# Designing a minibinder against a DUF4372 protein

The target is a DUF4372 domain-containing protein from Nitrososphaerota.

Target sequence: MENSNLNYTSILNHFVVNSILTEKQTSIIYNKIMKSKPSKKMTSGAYYRQLGQCRTKIRKIVYTLLLLRLFSVLDVGTFSVLDQLNNQLNVMLNKRSDEIDTTTLSNVISLVDDVIAKLVLI

Starting binder: ARPDARAADRLGERIAREERRRGVDLFFMVEVTSDDGRYWVAWFVDFSGPRPGFPVKLIPASEVRAAA

In silico complex, binder last:
Amino acid sequence: MENSNLNYTSILNHFVVNSILTEKQTSIIYNKIMKSKPSKKMTSGAYYRQLGQCRTKIRKIVYTLLLLRLFSVLDVGTFSVLDQLNNQLNVMLNKRSDEIDTTTLSNVISLVDDVIAKLVLI
Amino acid sequence: ARPDARAADRLGERIAREERRRGVDLFFMVEVTSDDGRYWVAWFVDFSGPRPGFPVKLIPASEVRAAA
Repeated sequence: MENSNLNYTSILNHFVVNSILTEKQTSIIYNKIMKSKPSKKMTSGAYYRQLGQCRTKIRKIVYTLLLLRLFSVLDVGTFSVLDQLNNQLNVMLNKRSDEIDTTTLSNVISLVDDVIAKLVLI
Repeated sequence: ARPDARAADRLGERIAREERRRGVDLFFMVEVTSDDGRYWVAWFVDFSGPRPGFPVKLIPASEVRAAA
């Protein structure tokens, strides 16, 4: 039986859809962090190749953020805003499923989108 | 959803609506009880300035129960 937290599924899906990570890369990263077993469909060699590709992409993302900040495309306060947004998201992700309904999750996702839109200066 | 969580959500939304009527572009995002259970910690997003703000309001649990 699939075990999924509705809050995690809705928010993670929205982030994946709007990110440059593939669904496969996201799954590999999540399992590595949570120390979960990888999908049984993946050989050991394929897993380590994919993990290496994930690490390379993460490094590229970090360098891209520094570049965008250097060019002043991202506001000077961007990282502070993202940290505060992350604090709120962690509160949301730790709530029990009976404390949140789907309408509330949709509103939170919309507010996240609005915050991100404000951070991009071009 | 738990009845007091729904009441806290409603109170958070009401607070945000009242601030918007005063010209503060405030939206309610999420709430949780404090560790000791005496307060609800309400988190907001404020779009009034050029950079989003994330103000917090502590709402006594008794106030949420009275509003429920």

All structures and binding outcomes described here are computed predictions, not measurements.

## The loop contacts and first strand

Q: The binder's loop residue Arg51 forms a salt bridge with target Asp75 and touches Gly77, while its Phe54 rests on target Val81, Gln84, Leu85, Gln88 and Val115. What do p.Arg51Ile and p.Phe54Trp do together?

A: They are predicted to diminish binding. No reliable pose emerges, so the lost charge and the larger ring both remain suspects.

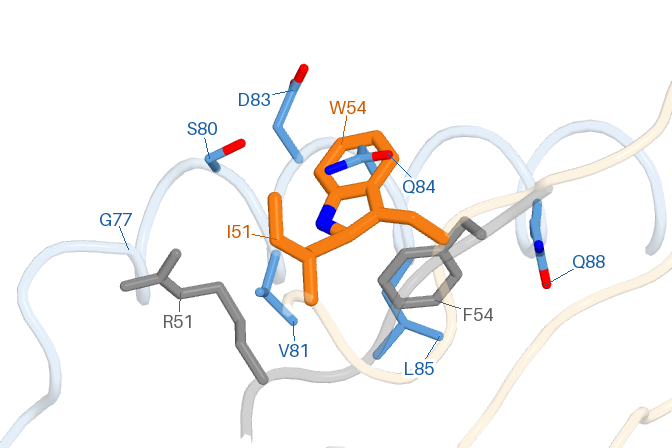
p.Arg51Ile and p.Phe54Trp on the earlier pose (old side chains gray, new orange), near target Gly77, Val81 and Leu85 (blue). Here and below, any dashes link polar atoms that lie close in one sampled model; the text counts only contacts that most of the models share.

Q: On the binder's first strand, Met29 touches target Gln88, Val108 and Leu111, and binder Val30 touches target Val91, Met92 and Lys95. How does p.Met29Asp with p.Val30Phe fare?

A: The pair is inferior by the score and cannot be placed confidently. Putting a charge against nonpolar side chains may be costly.

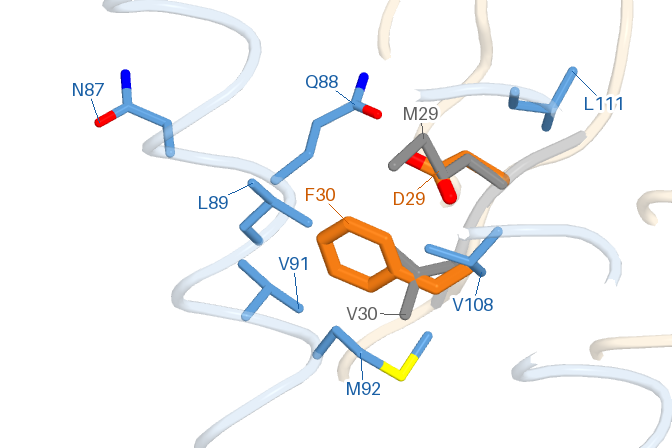
p.Met29Asp and p.Val30Phe on the earlier pose, near target Val91, Met92, Val108 and Leu111.

Q: Binder loop residue Phe47 lies against target Asp114, Val115 and Lys118. What does p.Phe47Tyr do?

A: It is predicted to diminish binding. The added hydroxyl may be hard to bury, but the pose is too uncertain to tell.

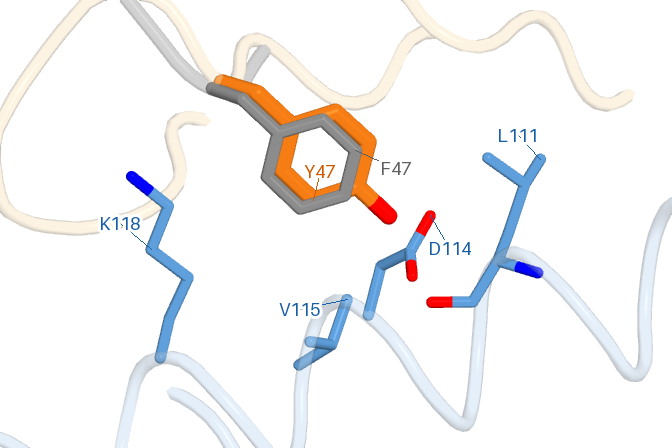
p.Phe47Tyr on the earlier pose, near target Asp114, Val115 and Lys118.

## The strands, N-terminus and Phe54 loop

Q: Trp43, on the binder's second strand, covers target Asn87, Gln88 and Val91. What follows from p.Trp43His?

A: The variant is superior by the score and replaces the start as the working design. Histidine touches only target Gln88; a smaller, more polar ring may suit this partly polar surface.

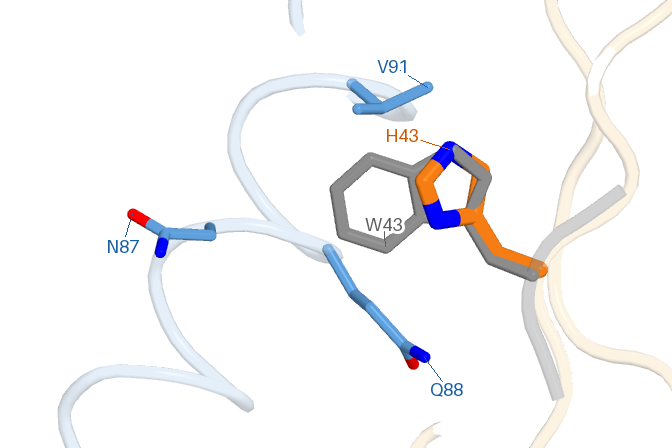
p.Trp43His beside target Asn87, Gln88 and Val91.

Q: The binder's N-terminal Ala1 has no consistent target contact. Does p.Ala1Arg matter?

A: The score is about level, so Ala1 stays. Arginine reaches target Asp101, apparently to little effect.

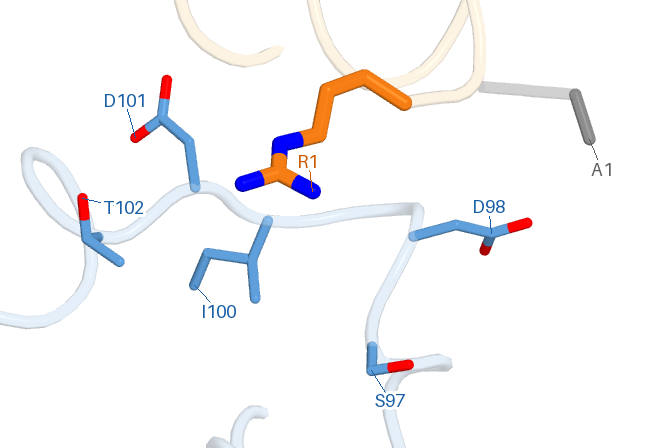
p.Ala1Arg near target Asp98 and Asp101, with the old binder laid onto the new pose.

Q: Binder Val30 meets target Val91, Met92 and Lys95. What does p.Val30Phe do alone?

A: It is predicted to boost binding and is kept. The ring lies on target Gln88, Val91 and Met92, probably filling this patch better. Binder His43 gains a hydrogen bond to target Gln88 as binder Phe44 loses one. The result points to p.Met29Asp as the earlier liability, although the background differs.

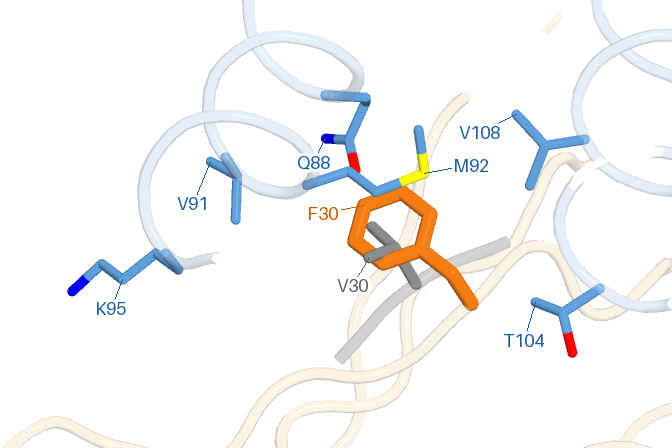
p.Val30Phe beside target Gln88, Val91 and Met92.

Q: Binder Phe54 spans target Val81, Gln84, Leu85, Gln88 and Val115. How does p.Phe54Leu compare?

A: It is inferior by the score. Leucine retains target Gln84 and Leu85 and makes a backbone hydrogen bond to Gln88, but loses both valines. It seems too small to bridge their two helices.

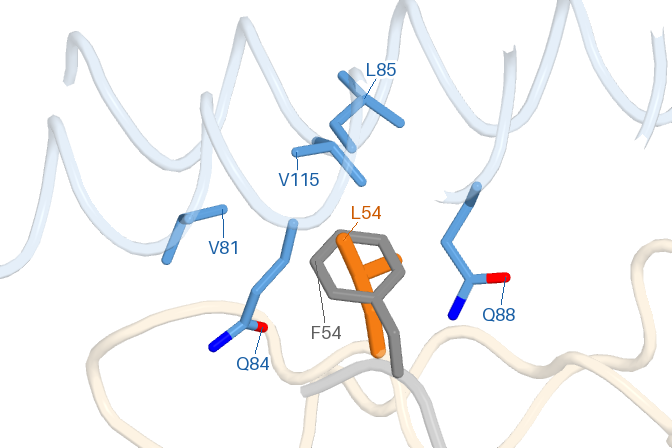
p.Phe54Leu among target Val81, Leu85 and Val115.

Q: Binder Ala1 now grazes target Asp98, Glu99 and Asp101, and the binder's first-strand Phe28 grazes target Leu111. What about p.Ala1Arg with p.Phe28Leu?

A: The pair is superior by the score, and both mutations join the working design. Arg1 forms a salt bridge with target Asp101. Binder Leu28, Arg2 and Thr33 gain backbone hydrogen bonds to target Asn107, Asp98 and Lys95, respectively. The backbone may sit better, but neither mutation can take sole credit.

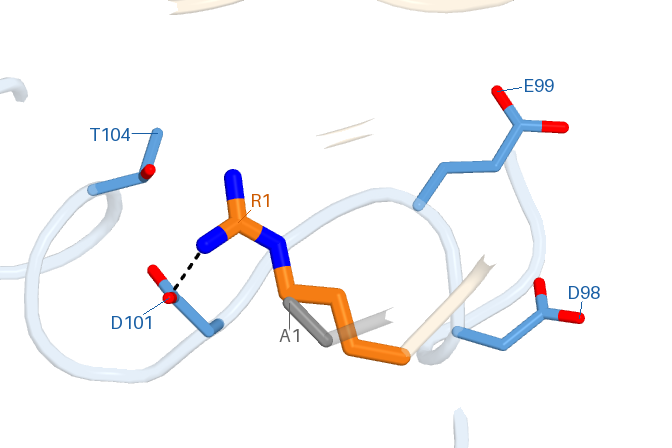
p.Ala1Arg near target Asp98, Glu99 and Asp101.

## The interface margins

Q: Glu31, on the binder's first strand, only brushes target Glu99 and Ile100. What is the effect of p.Glu31Val?

A: It is predicted to boost binding and is carried forward. Valine hardly reaches target Glu99, so contacts do not explain the gain. Less repulsion from this acidic stretch, or valine's preference for strands, could contribute.

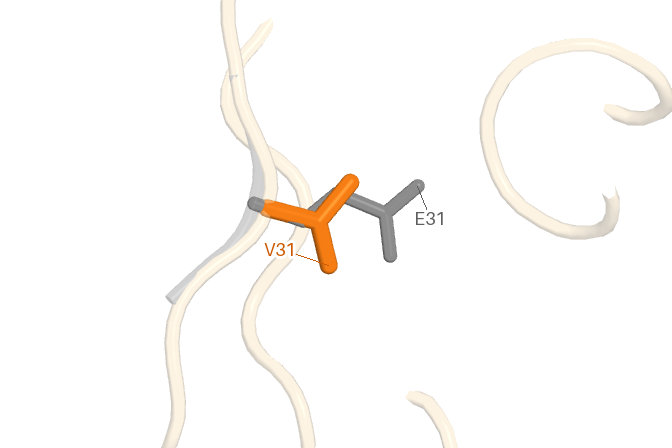
p.Glu31Val, with no target residue close enough to draw.

Q: Val41, on the binder's second strand, lacks a steady target partner. What does p.Val41Glu change?

A: Predicted binding is about the same, and Val41 stays. Glutamate merely skims target Val91, suggesting a peripheral position.

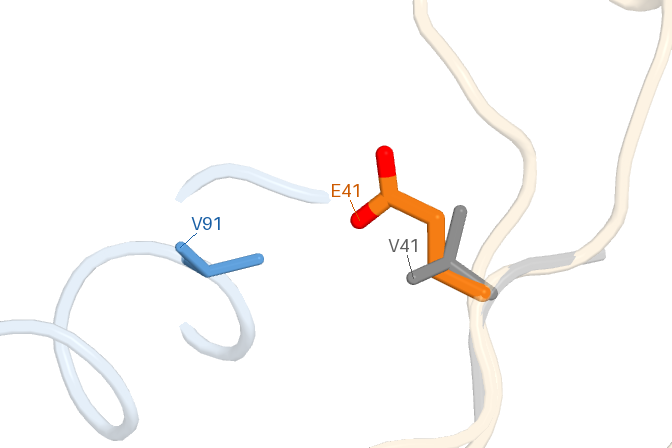
p.Val41Glu near target Val91.

Q: Binder loop residue Ser34 lightly touches target Lys95. How does p.Ser34Ala fare?

A: It roughly ties by the score and is not kept. Alanine makes the same faint contact, so the hydroxyl seems dispensable.

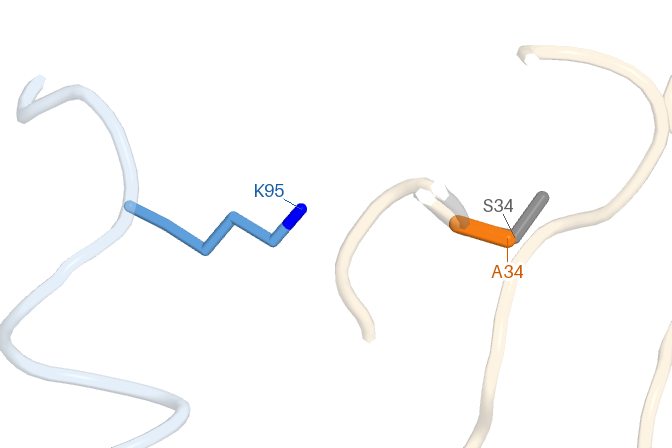
p.Ser34Ala near target Lys95.

## The target's helical face and acidic stretch

Q: Val45, on the binder's second strand, rests on target Leu111. What happens with p.Val45Ile?

A: It is inferior by the score. Isoleucine also reaches target Val115, while binder Phe54 loses that contact. The extra carbon may displace a more useful neighbor.

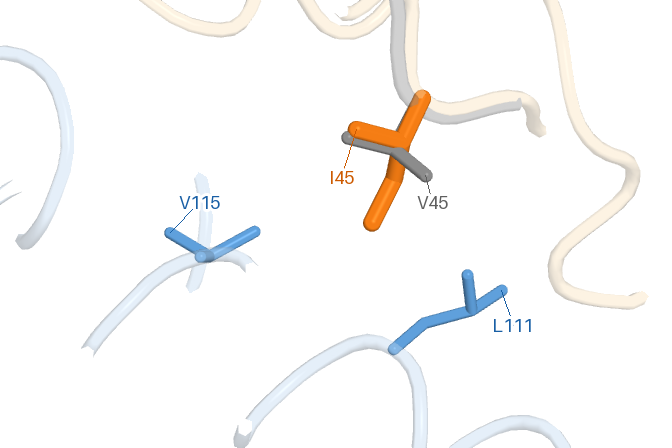
p.Val45Ile beside target Leu111 and Val115.

Q: Binder Phe30 now contacts target Gln88, Val91, Met92, Ile100 and Val108. What does p.Phe30Leu do?

A: It is predicted to diminish binding sharply. Of those partners, leucine keeps only Met92, suggesting that nonpolar character is insufficient without the ring's shape and reach.

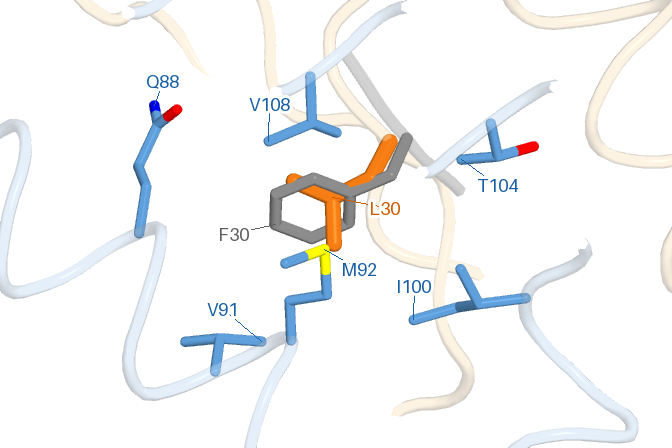
p.Phe30Leu among target Val91, Met92, Ile100 and Val108.

Q: Binder Arg1 forms a salt bridge with target Asp101 and a hydrogen bond to the backbone of target Glu99. How does p.Arg1Met compare?

A: The score hardly moves, and Arg1 stays. Methionine still touches Asp101 but loses both polar links. New contacts from binder Ala5 and Trp40 to target Glu99 may compensate.

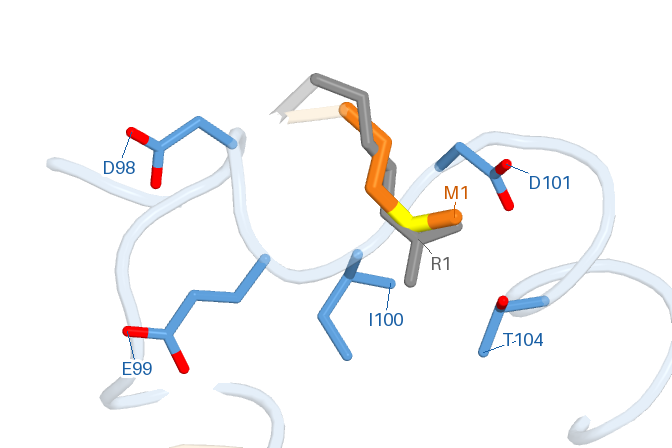
p.Arg1Met near target Glu99 and Asp101.

Q: Binder Phe30 reaches from target Gln88, Val91 and Met92 across to Ile100 and Val108. What about p.Phe30Met?

A: This variant is inferior by the score. Methionine holds the first three partners but misses Ile100 and Val108. Its flexible chain seems to mimic the ring better than leucine does, though incompletely.

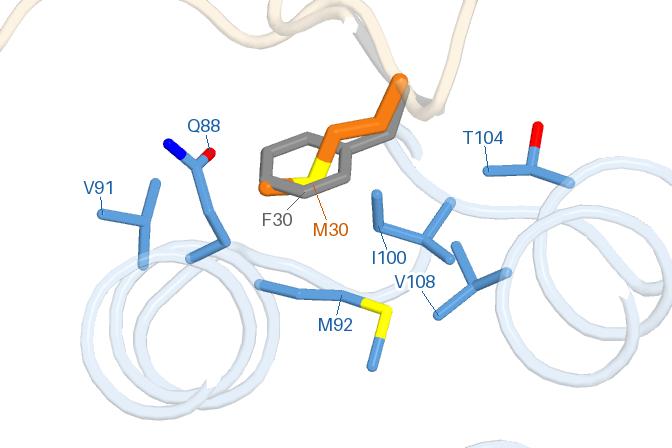
p.Phe30Met among target Gln88, Val91, Met92, Ile100 and Val108.

Q: Binder Arg1 engages target Glu99 and Asp101, and binder Phe30 fills the patch around target Met92. What do p.Arg1Met and p.Phe30Val do together?

A: They are far inferior by the score. Met1 touches target Glu99, Ile100 and Asp101, while Val30 meets only target Val91, Met92 and Lys95. Backbone hydrogen bonds to target Asn107 and Lys95 disappear. Since p.Arg1Met alone is neutral, losing the ring is the likely cause.

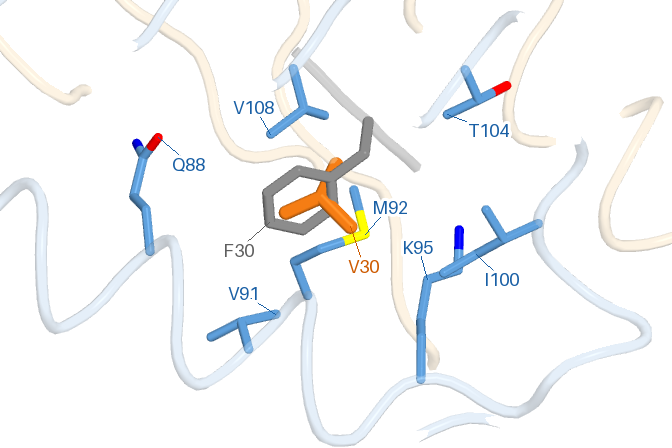
p.Phe30Val among target Val91, Met92 and Lys95.

Q: Binder Arg1 engages target Glu99 and Asp101, while binder Arg2 pairs backbones with target Asp98 and forms a salt bridge with Glu99. What follows from p.Arg1Met with p.Arg2Ser?

A: Predicted binding is little changed, and both arginines stay. Met1 touches target Ile100 and Asp101, and Ser2 preserves the backbone hydrogen bond. The lost salt bridges apparently add little, perhaps because water competes for these charges.

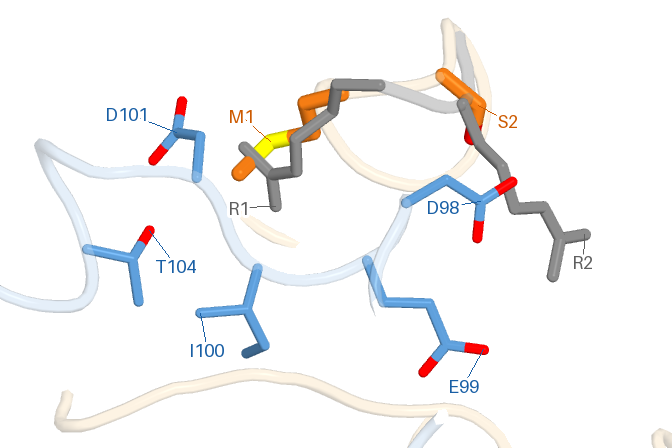
p.Arg1Met and p.Arg2Ser near target Asp98, Glu99 and Asp101.

Q: Binder Met29 sits against target Val108 and Leu111. How does p.Met29Tyr fare?

A: It is predicted to diminish binding greatly. Tyrosine adds contacts with target Leu85, Gln88 and Val112, but binder Leu28 loses its backbone hydrogen bond to target Asn107. The rigid ring may lever the strand out of position.

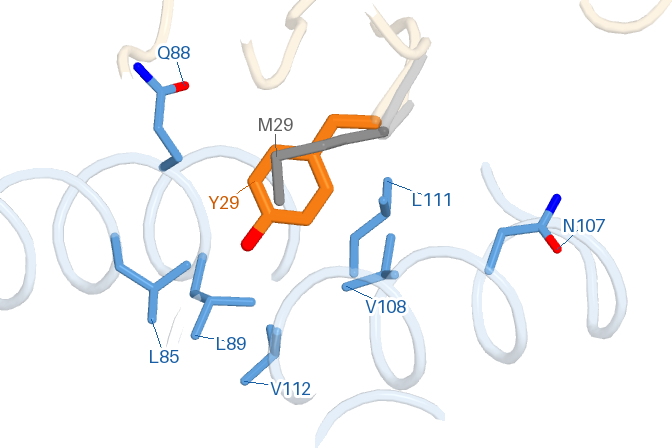
p.Met29Tyr among target Leu85, Asn107, Val108 and Leu111.

Q: Binder Phe54 links target Val81, Gln84, Leu85 and Gln88 with Val115. What does p.Phe54Gln do?

A: The variant is far inferior by the score. Glutamine touches only target Asn87, the pose shifts, and binder Phe27 and Val45 leave target Leu111. A polar amide probably cannot anchor this largely nonpolar site.

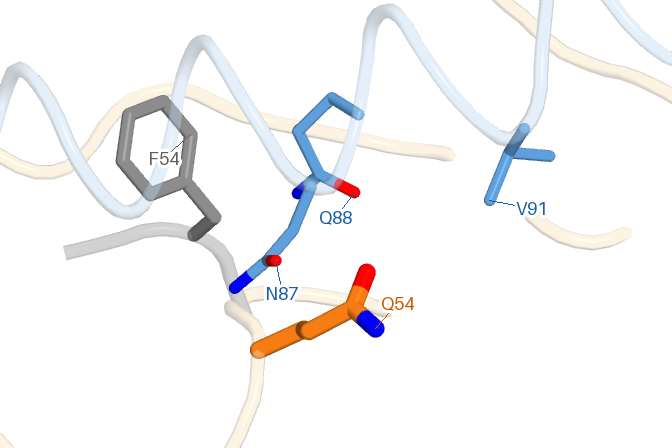
p.Phe54Gln near target Asn87, Gln88 and Val91, with the old binder laid onto the new pose.

## The whole interface

The best design carries p.Ala1Arg, p.Phe28Leu, p.Val30Phe, p.Glu31Val and p.Trp43His. It is far superior to the start by the score, and its interface is predicted with confidence.

Final binder: RRPDARAADRLGERIAREERRRGVDLFLMFVVTSDDGRYWVAHFVDFSGPRPGFPVKLIPASEVRAAA

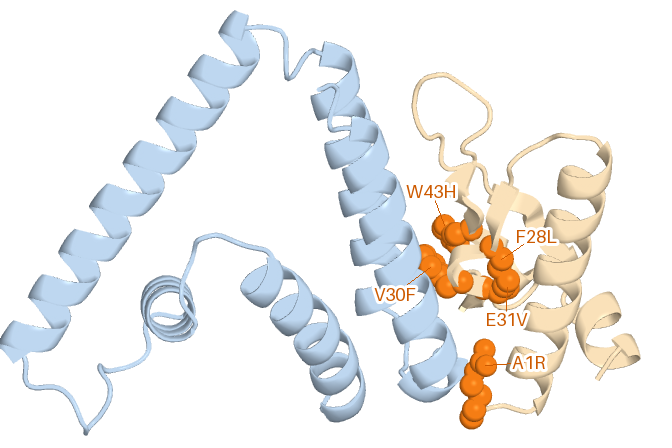
The final complex, with the target pale blue, the binder pale orange and side chains that differ from the start as orange spheres.

The predictions favor two phenylalanine anchors on the binder: Phe30 against target Val91, Met92, Ile100 and Val108, and Phe54 across target Val81, Leu85 and Val115. Around target Leu111 and Val115, they favor the binder's flexible Met29, compact Val45 and nonpolar Phe47. They also prefer histidine to tryptophan at binder position 43, facing target Gln88, and valine to glutamate at position 31.

Backbone hydrogen bonds from binder Arg2, Leu28 and Thr33 complete the modelled interface, while the N-terminal charges appear replaceable. The predictions disfavor smaller or polar side chains at the anchors and the bulkier ones tried at positions 29, 45 and 47. Extra contacts seem of little use when they unseat a neighbor.